The target was a small secreted protein from a Sordariomycetes fungus; the sequence used may be just one domain of it. Its site was a patch of strands and neighbouring loops.

Target sequence: MISTILYILLLQAVAQVQGVPLNVTALSSRDGISVIQCWQLAAIPEEARSAMNYDLGEMEKASWSIIQPRTTVGEAWAPRFQLTMVLNGLIRVTSPAPVPNGSSSTPSPAAGSMAAGGPEVTHTAYLMPGTVVSSMVIAADTKAVSTIRGHFTEFPSDEPTVLVQIPFQGDRAPEHKVLYDGQCRSV

Starting binder, a 65-residue helical minibinder: DDDDDDERLAAYKAIFLEMAEDFTNPEELEEKFFDFLEEYVDDMTSSQFRELRKLFNELLAAFEQ

Predicted complex (target, then binder):
């Protein structure tokens, strides 16, 4: 029993020394089309005052946004490179389907060879308070970069969704590495 | 009214737990939770949603033990 407690305390100390990178879901752009990605930020974790701290960089004026329940915005773009934090409610964000070559009125079927993971991949992200990894998103798909298609935004909660939105100074996103397409997983 | 909400909440919990019953890692659990939201969130009240999110967080935390 005492050895177990000491072992647990030791594991926690080792984890804090190494630090864990910060991963944040992002709305980005690829070939003019908005995409959802998981970004690992370059911010170096720094342990202080009983917390692991991540410097997100310089910010501009924050805004407080209140969205009515059950609101569908539809196609949208980031107005600025900005951090968005969800304080109440829920955001459902969907990346668009890729633009098909030629006239695509007939989906290509067929013979089971294109089941999942084919070229028509969309992603949906659910952003909500009360989770470690899903309570904020970086919006970086401005109309200047997502010139063809934006993302799609819905607020499906039956209560207001409350956001704080803070543009990054210098009109650029934090340094990062793209880990994968889609919403960050909390692992 | 309150009884109906509790019955639907219990049904949602049962559905999510069945969807997630054979998960083997936290990523699979998260995928099941988002699949569940895609199917049901438009019909949930915010109170029901918060309870499902709480259940998800509890299950996720159990993996870290």
């Amino acid at each position: 029993m005492i050895s177990t407690i000491l072992y647990i305390l030791l594991l926690q100390a080792v984890a804090q020394v190494q630090g864990v990178p910060l991963n944040v879901t992002a709305l980005s752009s690829r070939d003019g089309i908005s995409v959802i990605q998981c970004w690992q930020l370059a911010a170096i974790p720094e342990e202080a005052r009983s917390a692991m701290n991540y410097d997100l960089g310089e910010m501009e004026k924050a805004s407080w946004s209140i969205i009515q329940p059950r609101t569908t915005v539809g196609e949208a773009w980031a107005p600025r490179f900005q951090l968005t934090m969800v304080l109440n409610g829920l955001i459902r964000v969907t990346s668009p389907a890729p633009v098909p070559n030629g006239s695509s009125s007939t989906p290509s079927p067929a013979a089971g060879s294109m089941a999942a993971g084919g070229p028509e991949v969309t992603h949906t992200a659910y952003l909500m308070p009360g989770t470690v990894v899903s309570s904020m998103v970086i919006a970086a798909d401005t109309k200047a970069v997502s010139t063809i298609r934006g993302h799609f935004t819905e607020f499906p909660s039956d209560e207001p969704t409350v956001l704080v939105q803070i543009p990054f100074q210098g009109d650029r996103a934090p340094e990062h590495k793209v880990l994968y397409d889609g919403q960050c997983r909390s692992v | 009214d309150d009884d109906d909400d509790d019955e639907r909440l219990a049904a949602y919990k049962a559905i999510f737990l069945e969807m997630a019953e054979d998960f083997t890692n936290p990523e699979e659990l998260e995928e099941k939770f988002f699949d569940f939201l895609e199917e049901y969130v438009d019909d949930m009240t915010s109170s029901q949603f918060r309870e499902l999110r709480k259940l998800f967080n509890e299950l996720l935390a159990a993996f870290e033990q």

On the target, the strands contributed Arg70, Arg92 and Tyr126, while the loops supplied Leu90, Met128 to Thr131, the acidic pair Asp158 and Glu159, and Gln183 to Val187. All structures and binding outcomes here were computed, with no affinity measurements to back them. Each step mutated the binder and was compared with the baseline, the best design up to that point.

## Step 1: Pro26 to Met

Pro26, in the binder's second helix, rested on target Val187. Changing it to Met was predicted to be advantageous and set a new baseline. Met26 lay against target Ser186, perhaps because a longer, flexible side chain fitted the target's tail better.

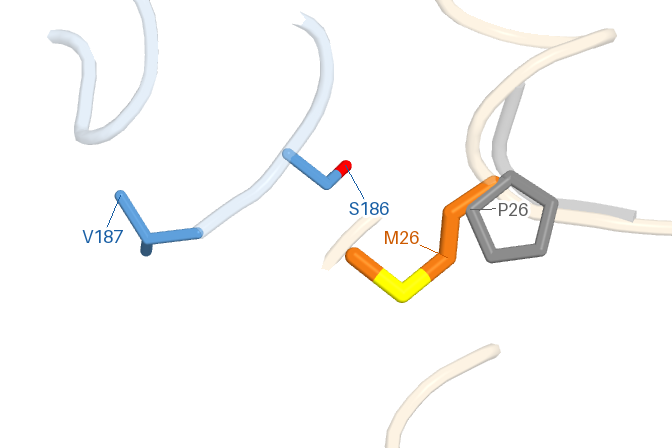
Pro26 to Met beside target Ser186 and Val187, with the old side chain gray, the new one orange and target residues blue. Throughout, dashed lines are the polar contacts of just the one model drawn; some don't hold up in repeat predictions, and the text doesn't count them.

## Step 2: Ser46 to Ala

Ser46, in the third helix, hydrogen-bonded to target Asp158 and touched Glu159. With Ala, predicted binding was stronger, and the mutation was kept. Ala46 packed against both acids without those hydrogen bonds, so a small, helix-favouring residue may have mattered more than a hydroxyl.

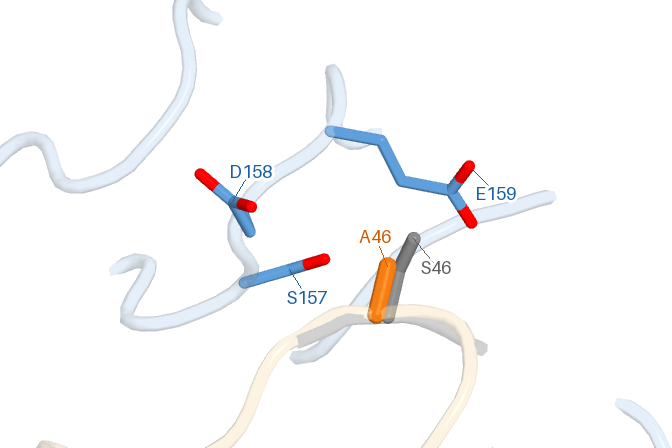
Ser46 to Ala with target Ser157, Asp158 and Glu159.

## Step 3: Glu38 to Trp

Glu38, in the second helix, leaned on target Tyr126. The Trp variant was less likely to bind, by the model, and was dropped. Trp38 reached target Arg92 and Thr124 and hydrogen-bonded to Tyr126 through its backbone, but binder Met26, Phe33 and Asn57 lost contacts. The bulky ring probably unseated other parts of the interface.

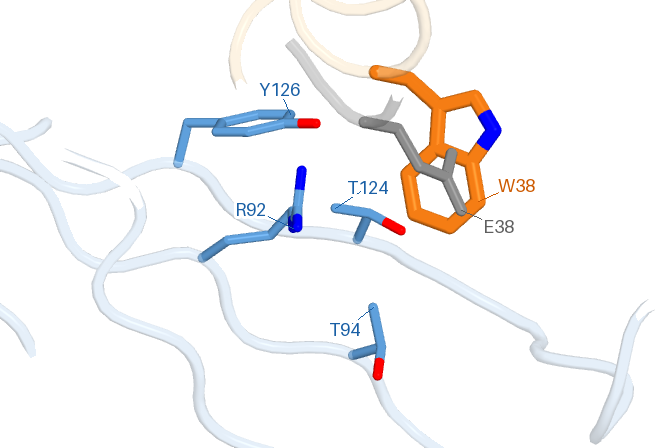
Glu38 to Trp among target Arg92, Thr94, Thr124 and Tyr126.

## Step 4: Ala46 to Lys

Ala46 sat against target Asp158 and Glu159. Lys was predicted to be damaging, so Ala stayed. Lys46 touched both acids and made a backbone hydrogen bond to Asp158, yet formed no salt bridge. Contacts with the target's tail also rearranged, suggesting that the long side chain was awkward to accommodate.

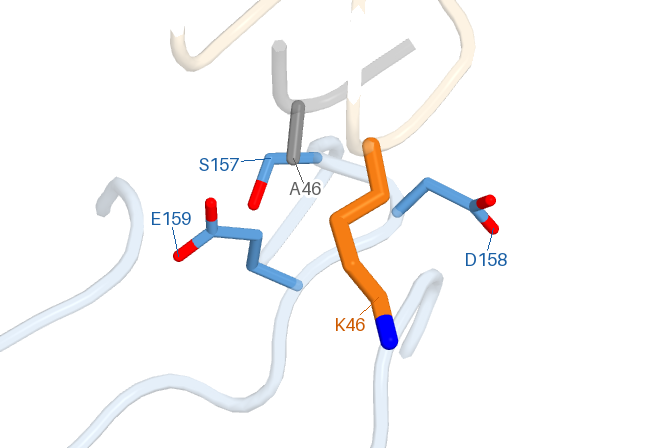
Ala46 to Lys near target Ser157, Asp158 and Glu159.

## Step 5: Phe34 to Tyr, Arg53 to Met, Asn57 to Leu

Phe34, in the second helix, contacted target Tyr126, Gln183 and Arg185. In the third helix, Arg53 lay on target Met128 and Pro129 and hydrogen-bonded to the Pro129 backbone, while Asn57 bonded to that of Gly130. Predicted binding weakened, and the set was discarded. The binder shifted, Tyr34 lost Arg185, and both hydrogen bonds disappeared, as expected with nonpolar replacements. No single mutation could be blamed.

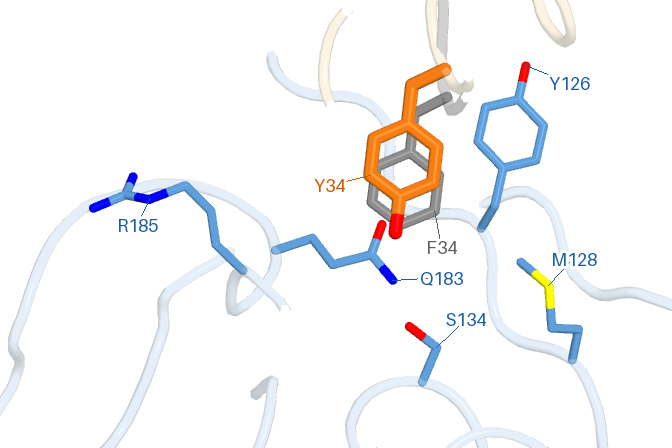
Phe34 to Tyr with target Tyr126, Met128, Ser134, Gln183 and Arg185.

## Step 6: Asp42 to Ser

Asp42, ending the second helix, formed a salt bridge with target Arg92 and a backbone hydrogen bond to Arg70. Ser was predicted to be severely damaging and was rejected. The model could no longer place the binder reliably, which suggested that the negative charge anchored it at these arginines.

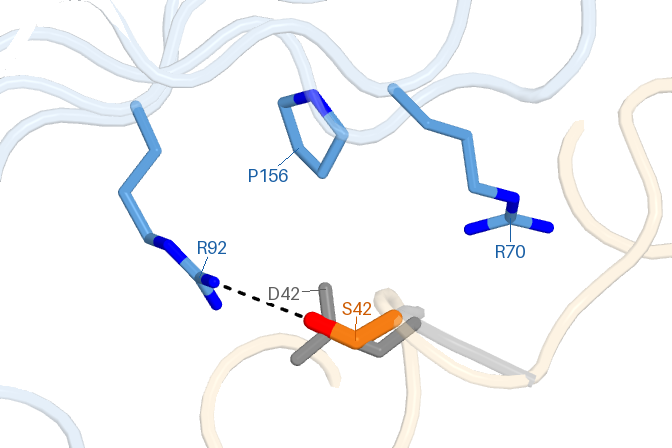
Asp42 to Ser beside target Arg70, Arg92 and Pro156.

## Step 7: Phe34 to Met

The Phe34 ring lay across target Tyr126, Gln183 and Arg185. Met gave weaker predicted binding, and Phe remained. Met34 traded Arg185 for target Met128, and binder Glu30 lost its hydrogen bonds to target Ser186. A rigid ring may have held this region in place better than a flexible chain.

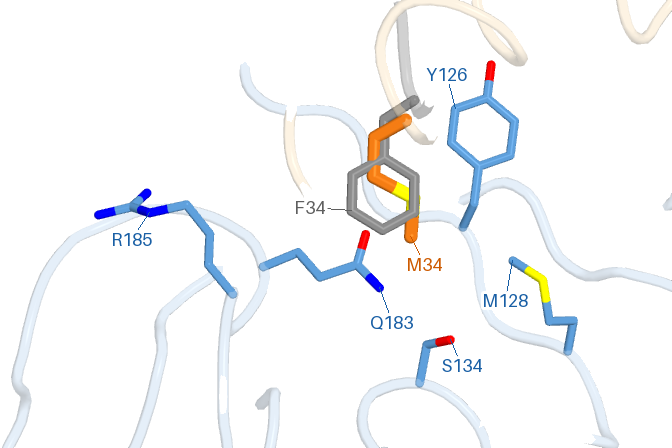
Phe34 to Met among target Tyr126, Met128, Ser134, Gln183 and Arg185.

## Step 8: Glu30 to Ser, Phe34 to Met, Met44 to Ala

Glu30, a turn before Phe34, touched target Arg185 and hydrogen-bonded to Ser186. Phe34 had its usual partners, and Met44, in a binder loop, bonded through its backbone to target Arg70. By the model, this variant was less likely to bind, leaving the baseline unchanged. Ser30 bonded to the Arg185 backbone but missed Ser186, Met34 kept only Gln183, and Ala44 hardly met Arg70. Since Met34 alone had been unfavourable, the other mutations' effects were unclear.

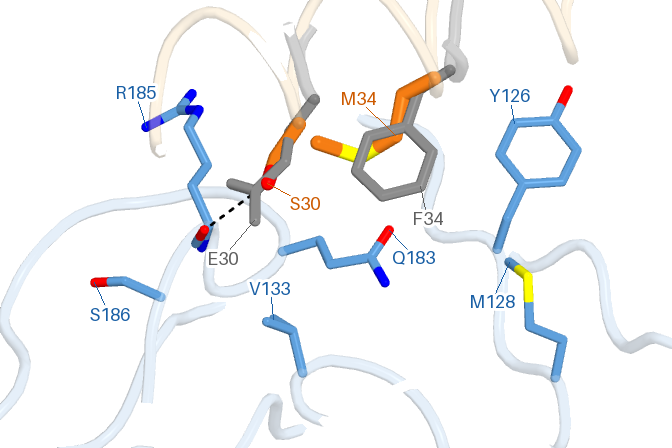
Glu30 to Ser and Phe34 to Met with target Tyr126, Met128, Val133, Gln183, Arg185 and Ser186.

## Step 9: Arg53 to Trp

Arg53 ran along target Met128 and hydrogen-bonded to the Pro129 backbone. Predicted binding was much weaker with Trp, which was discarded. Trp53 retained only Met128, and binder Asp42 ended up near the like-charged target Glu154. The ring apparently could not replace a long, flexible hydrogen-bond donor.

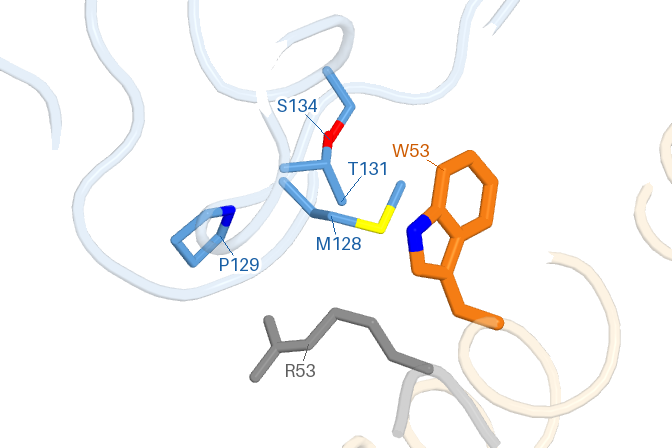
Arg53 to Trp near target Met128, Pro129, Thr131 and Ser134.

## Step 10: Arg53 to Glu

Glu reversed the charge of Arg53, the partner of target Met128 and Pro129. This was predicted to be highly damaging, and Arg was retained. Glu53 kept only Met128, while binder Phe33 and Phe34 each lost packing. A carboxylate cannot donate a hydrogen bond to a backbone carbonyl, which likely contributed.

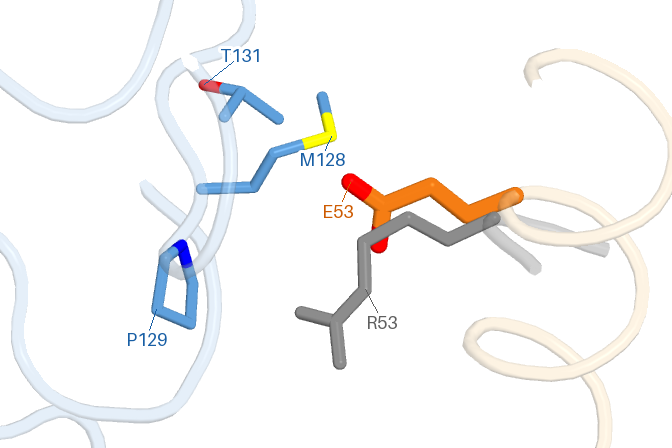
Arg53 to Glu beside target Met128, Pro129 and Thr131.

## Step 11: Glu31 to Asp

Glu31, in the second helix, made a salt bridge with target Arg185. The Asp variant was more likely to bind, by the model, and became the baseline. The bridge persisted, and binder Arg53 picked up target Thr131. A shorter acid may pair with less loss of flexibility, though the contacts explained little.

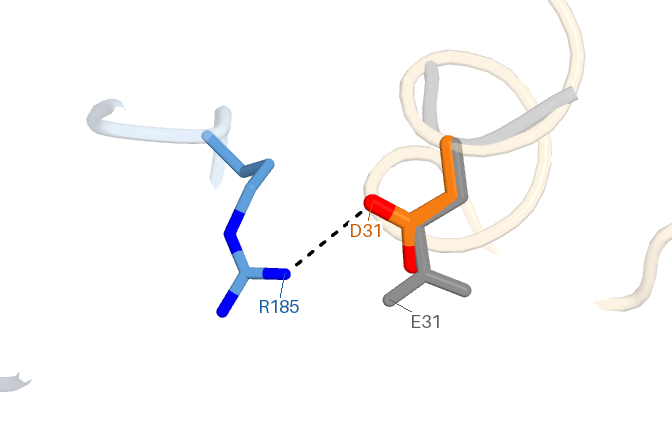
Glu31 to Asp facing target Arg185.

## Step 12: Ala20 to Thr, Glu38 to Asp, Arg50 to Lys

Ala20, in the first helix, had no lasting target contact. Glu38 hydrogen-bonded to target Tyr126, and Arg50, in the third helix, paired with target Glu159. Together the mutations were predicted to be advantageous and were carried forward. Thr20 stayed clear, Asp38 both bonded to and packed on Tyr126, and Lys50 kept the salt bridge. A closer fit at Tyr126 was plausible, but no mutation was tested alone.

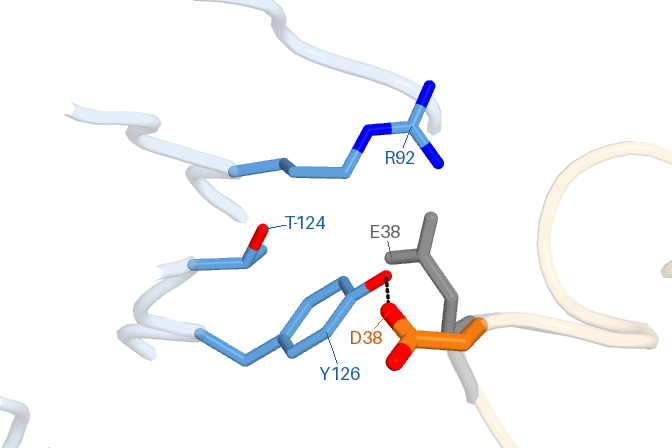
Glu38 to Asp with target Arg92, Thr124 and Tyr126.

## Step 13: Leu37 to Phe, Asp38 to Ile, Met44 to Phe

Leu37 and Asp38 both met target Tyr126, Asp38 with a hydrogen bond, and the Met44 backbone bonded to target Arg70. Predicted binding became far weaker, and none was kept. Phe37 spread onto target Leu90 and Met128, but Ile38 lost the hydrogen bond and Phe44 left Arg70. The added hydrophobic contact seemingly did not repay the polar losses.

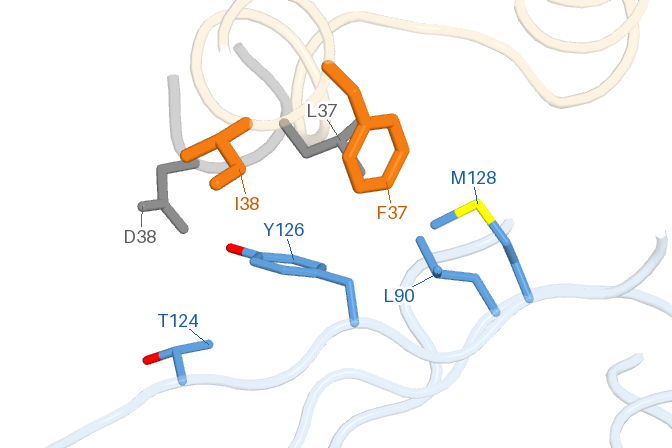
Leu37 to Phe and Asp38 to Ile among target Leu90, Thr124, Tyr126 and Met128.

## Step 14: Asp38 to Pro

Asp38 touched and hydrogen-bonded to target Tyr126. Pro made the binder much less likely to bind, by the model, so Asp stayed. Pro38 still touched the ring but made no hydrogen bond, and proline may also have strained the helix.

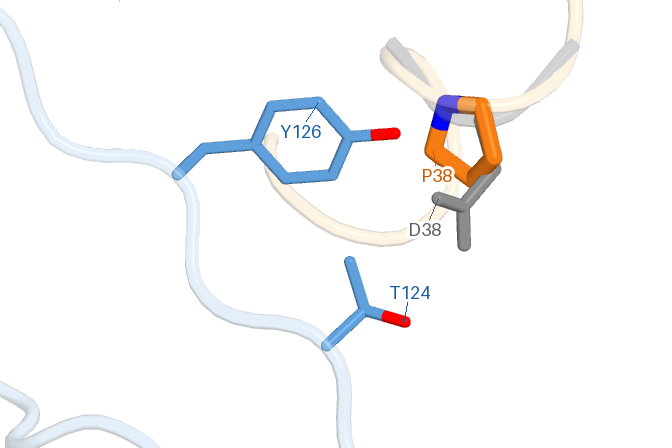
Asp38 to Pro next to target Thr124 and Tyr126.

## Step 15: Ala11 to Glu

Ala11, in the first helix, made no persistent contact with the target. Glu was predicted to be tolerated, without a gain, and the baseline stood. Glu11 also stayed off the target, which probably explained the indifference.

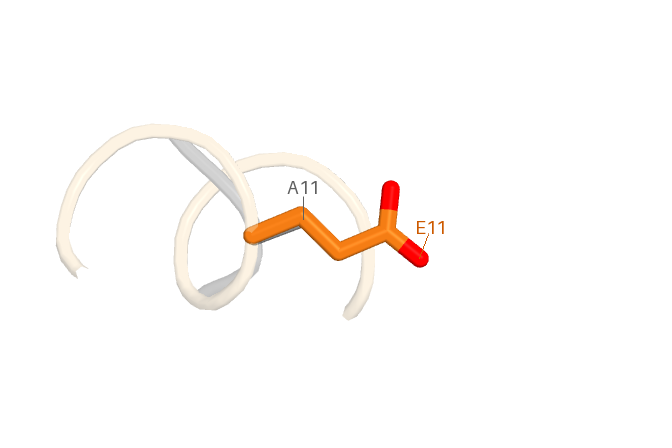
Ala11 to Glu, with no target residue near enough to draw.

## Step 16: Phe33 to Leu, Asp38 to Leu, Phe49 to Met, Lys50 to Glu

Phe33 and Phe49 covered target Met128, with Phe49 also on Leu90. Asp38 bonded to target Tyr126, and Lys50 paired with Glu159. The combination was predicted to be very damaging and was abandoned. No trustworthy binding position emerged. Lost aromatic packing, a missing hydrogen bond and an acid facing Glu159 could each have contributed.

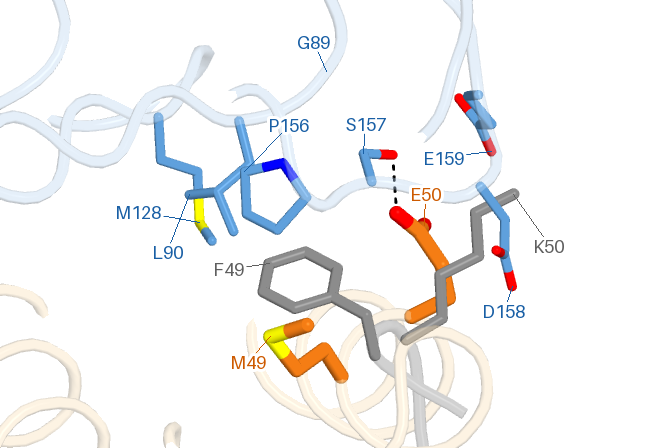
Phe49 to Met and Lys50 to Glu with target Gly89, Leu90, Met128 and Pro156 to Glu159.

## Step 17: Leu52 to Val, Arg53 to Lys, Asn57 to Leu, Phe63 to Ala

In the third helix, Leu52 and Phe63 had no regular target partners. Arg53 met target Met128 and Pro129, and Asn57 bonded to the Gly130 backbone. Predicted binding strengthened, and all four entered the baseline. Lys53 preserved the Met128 packing and Pro129 hydrogen bond, Leu57 only grazed the loop, and binder Val41 gained target Pro156. The source of the gain was unclear, but the Gly130 bond appeared dispensable.

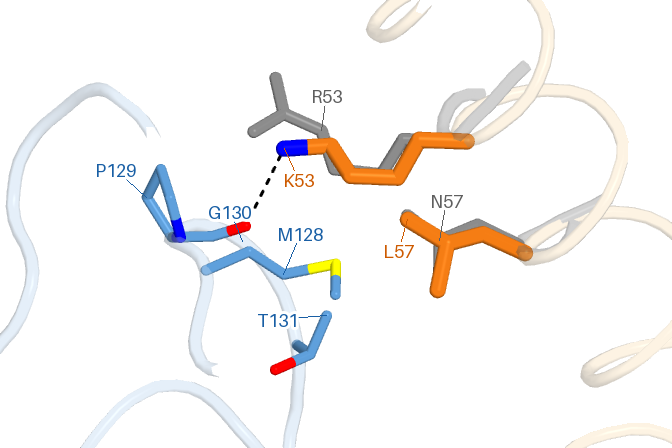
Arg53 to Lys and Asn57 to Leu along target Met128, Pro129, Gly130 and Thr131.

## Step 18: Thr24 to Lys

Thr24, in the loop before the second helix, had no consistent target contact. Predicted binding was essentially unchanged with Lys, which was not adopted. Lys24 likewise found no partner.

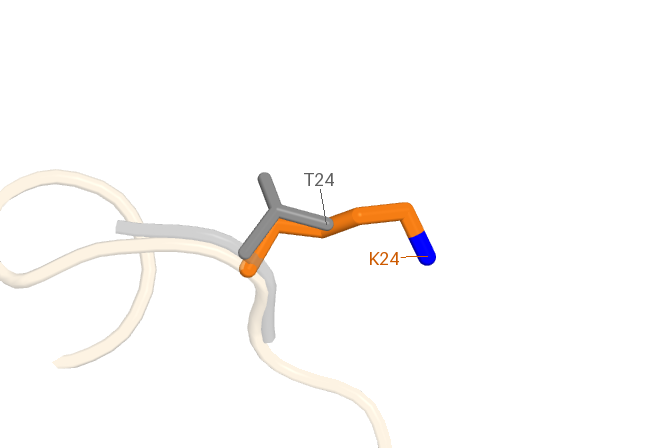
Thr24 to Lys, with no target residue close enough to show.

## The final design and what the predictions favoured

The best design came from step 17 and carried the mutations of steps 1, 2, 11, 12 and 17. Its interface was modelled confidently, and its predicted binding was far stronger than the starting binder's.

Final binder: DDDDDDERLAAYKAIFLEMTEDFTNMEELEDKFFDFLDEYVDDMTASQFKEVKKLFLELLAAAEQ

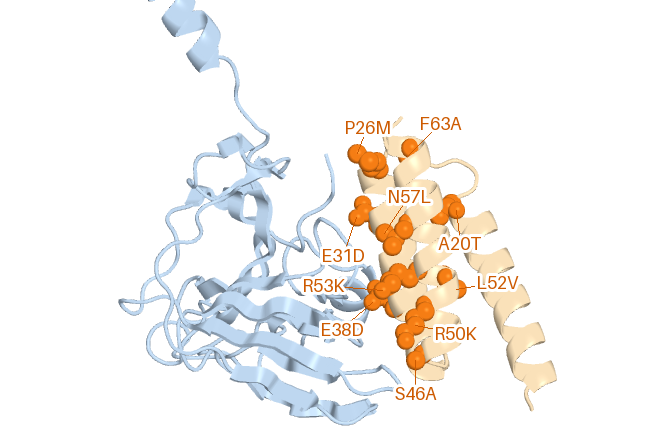
The final complex, with the target pale blue, the binder pale orange and side chains that differ from the start as orange spheres.

The predictions favoured a hydrophobic centre ringed by polar contacts. Binder Phe33, Phe34, Leu37 and Phe49 covered target Leu90, Tyr126 and Met128, with Phe preferred to Met at 34. Around them, the model favoured acids: Asp42 for target Arg92, Asp38 for Tyr126, Glu27 and Asp31 for Arg185, and Glu30 for Ser186. Binder position 53 suited a long, basic hydrogen-bond donor reaching the target's Pro129 backbone, while Lys50 complemented target Glu159. Small Ala was preferred at 46, and Met over Pro at 26.

The changes to avoid, by these predictions, were removing the charge at binder position 42, Trp or Glu at 53, Trp or Pro at 38, and Lys at 46. Single mutations away from the interface, at 11 and 24, made little predicted difference.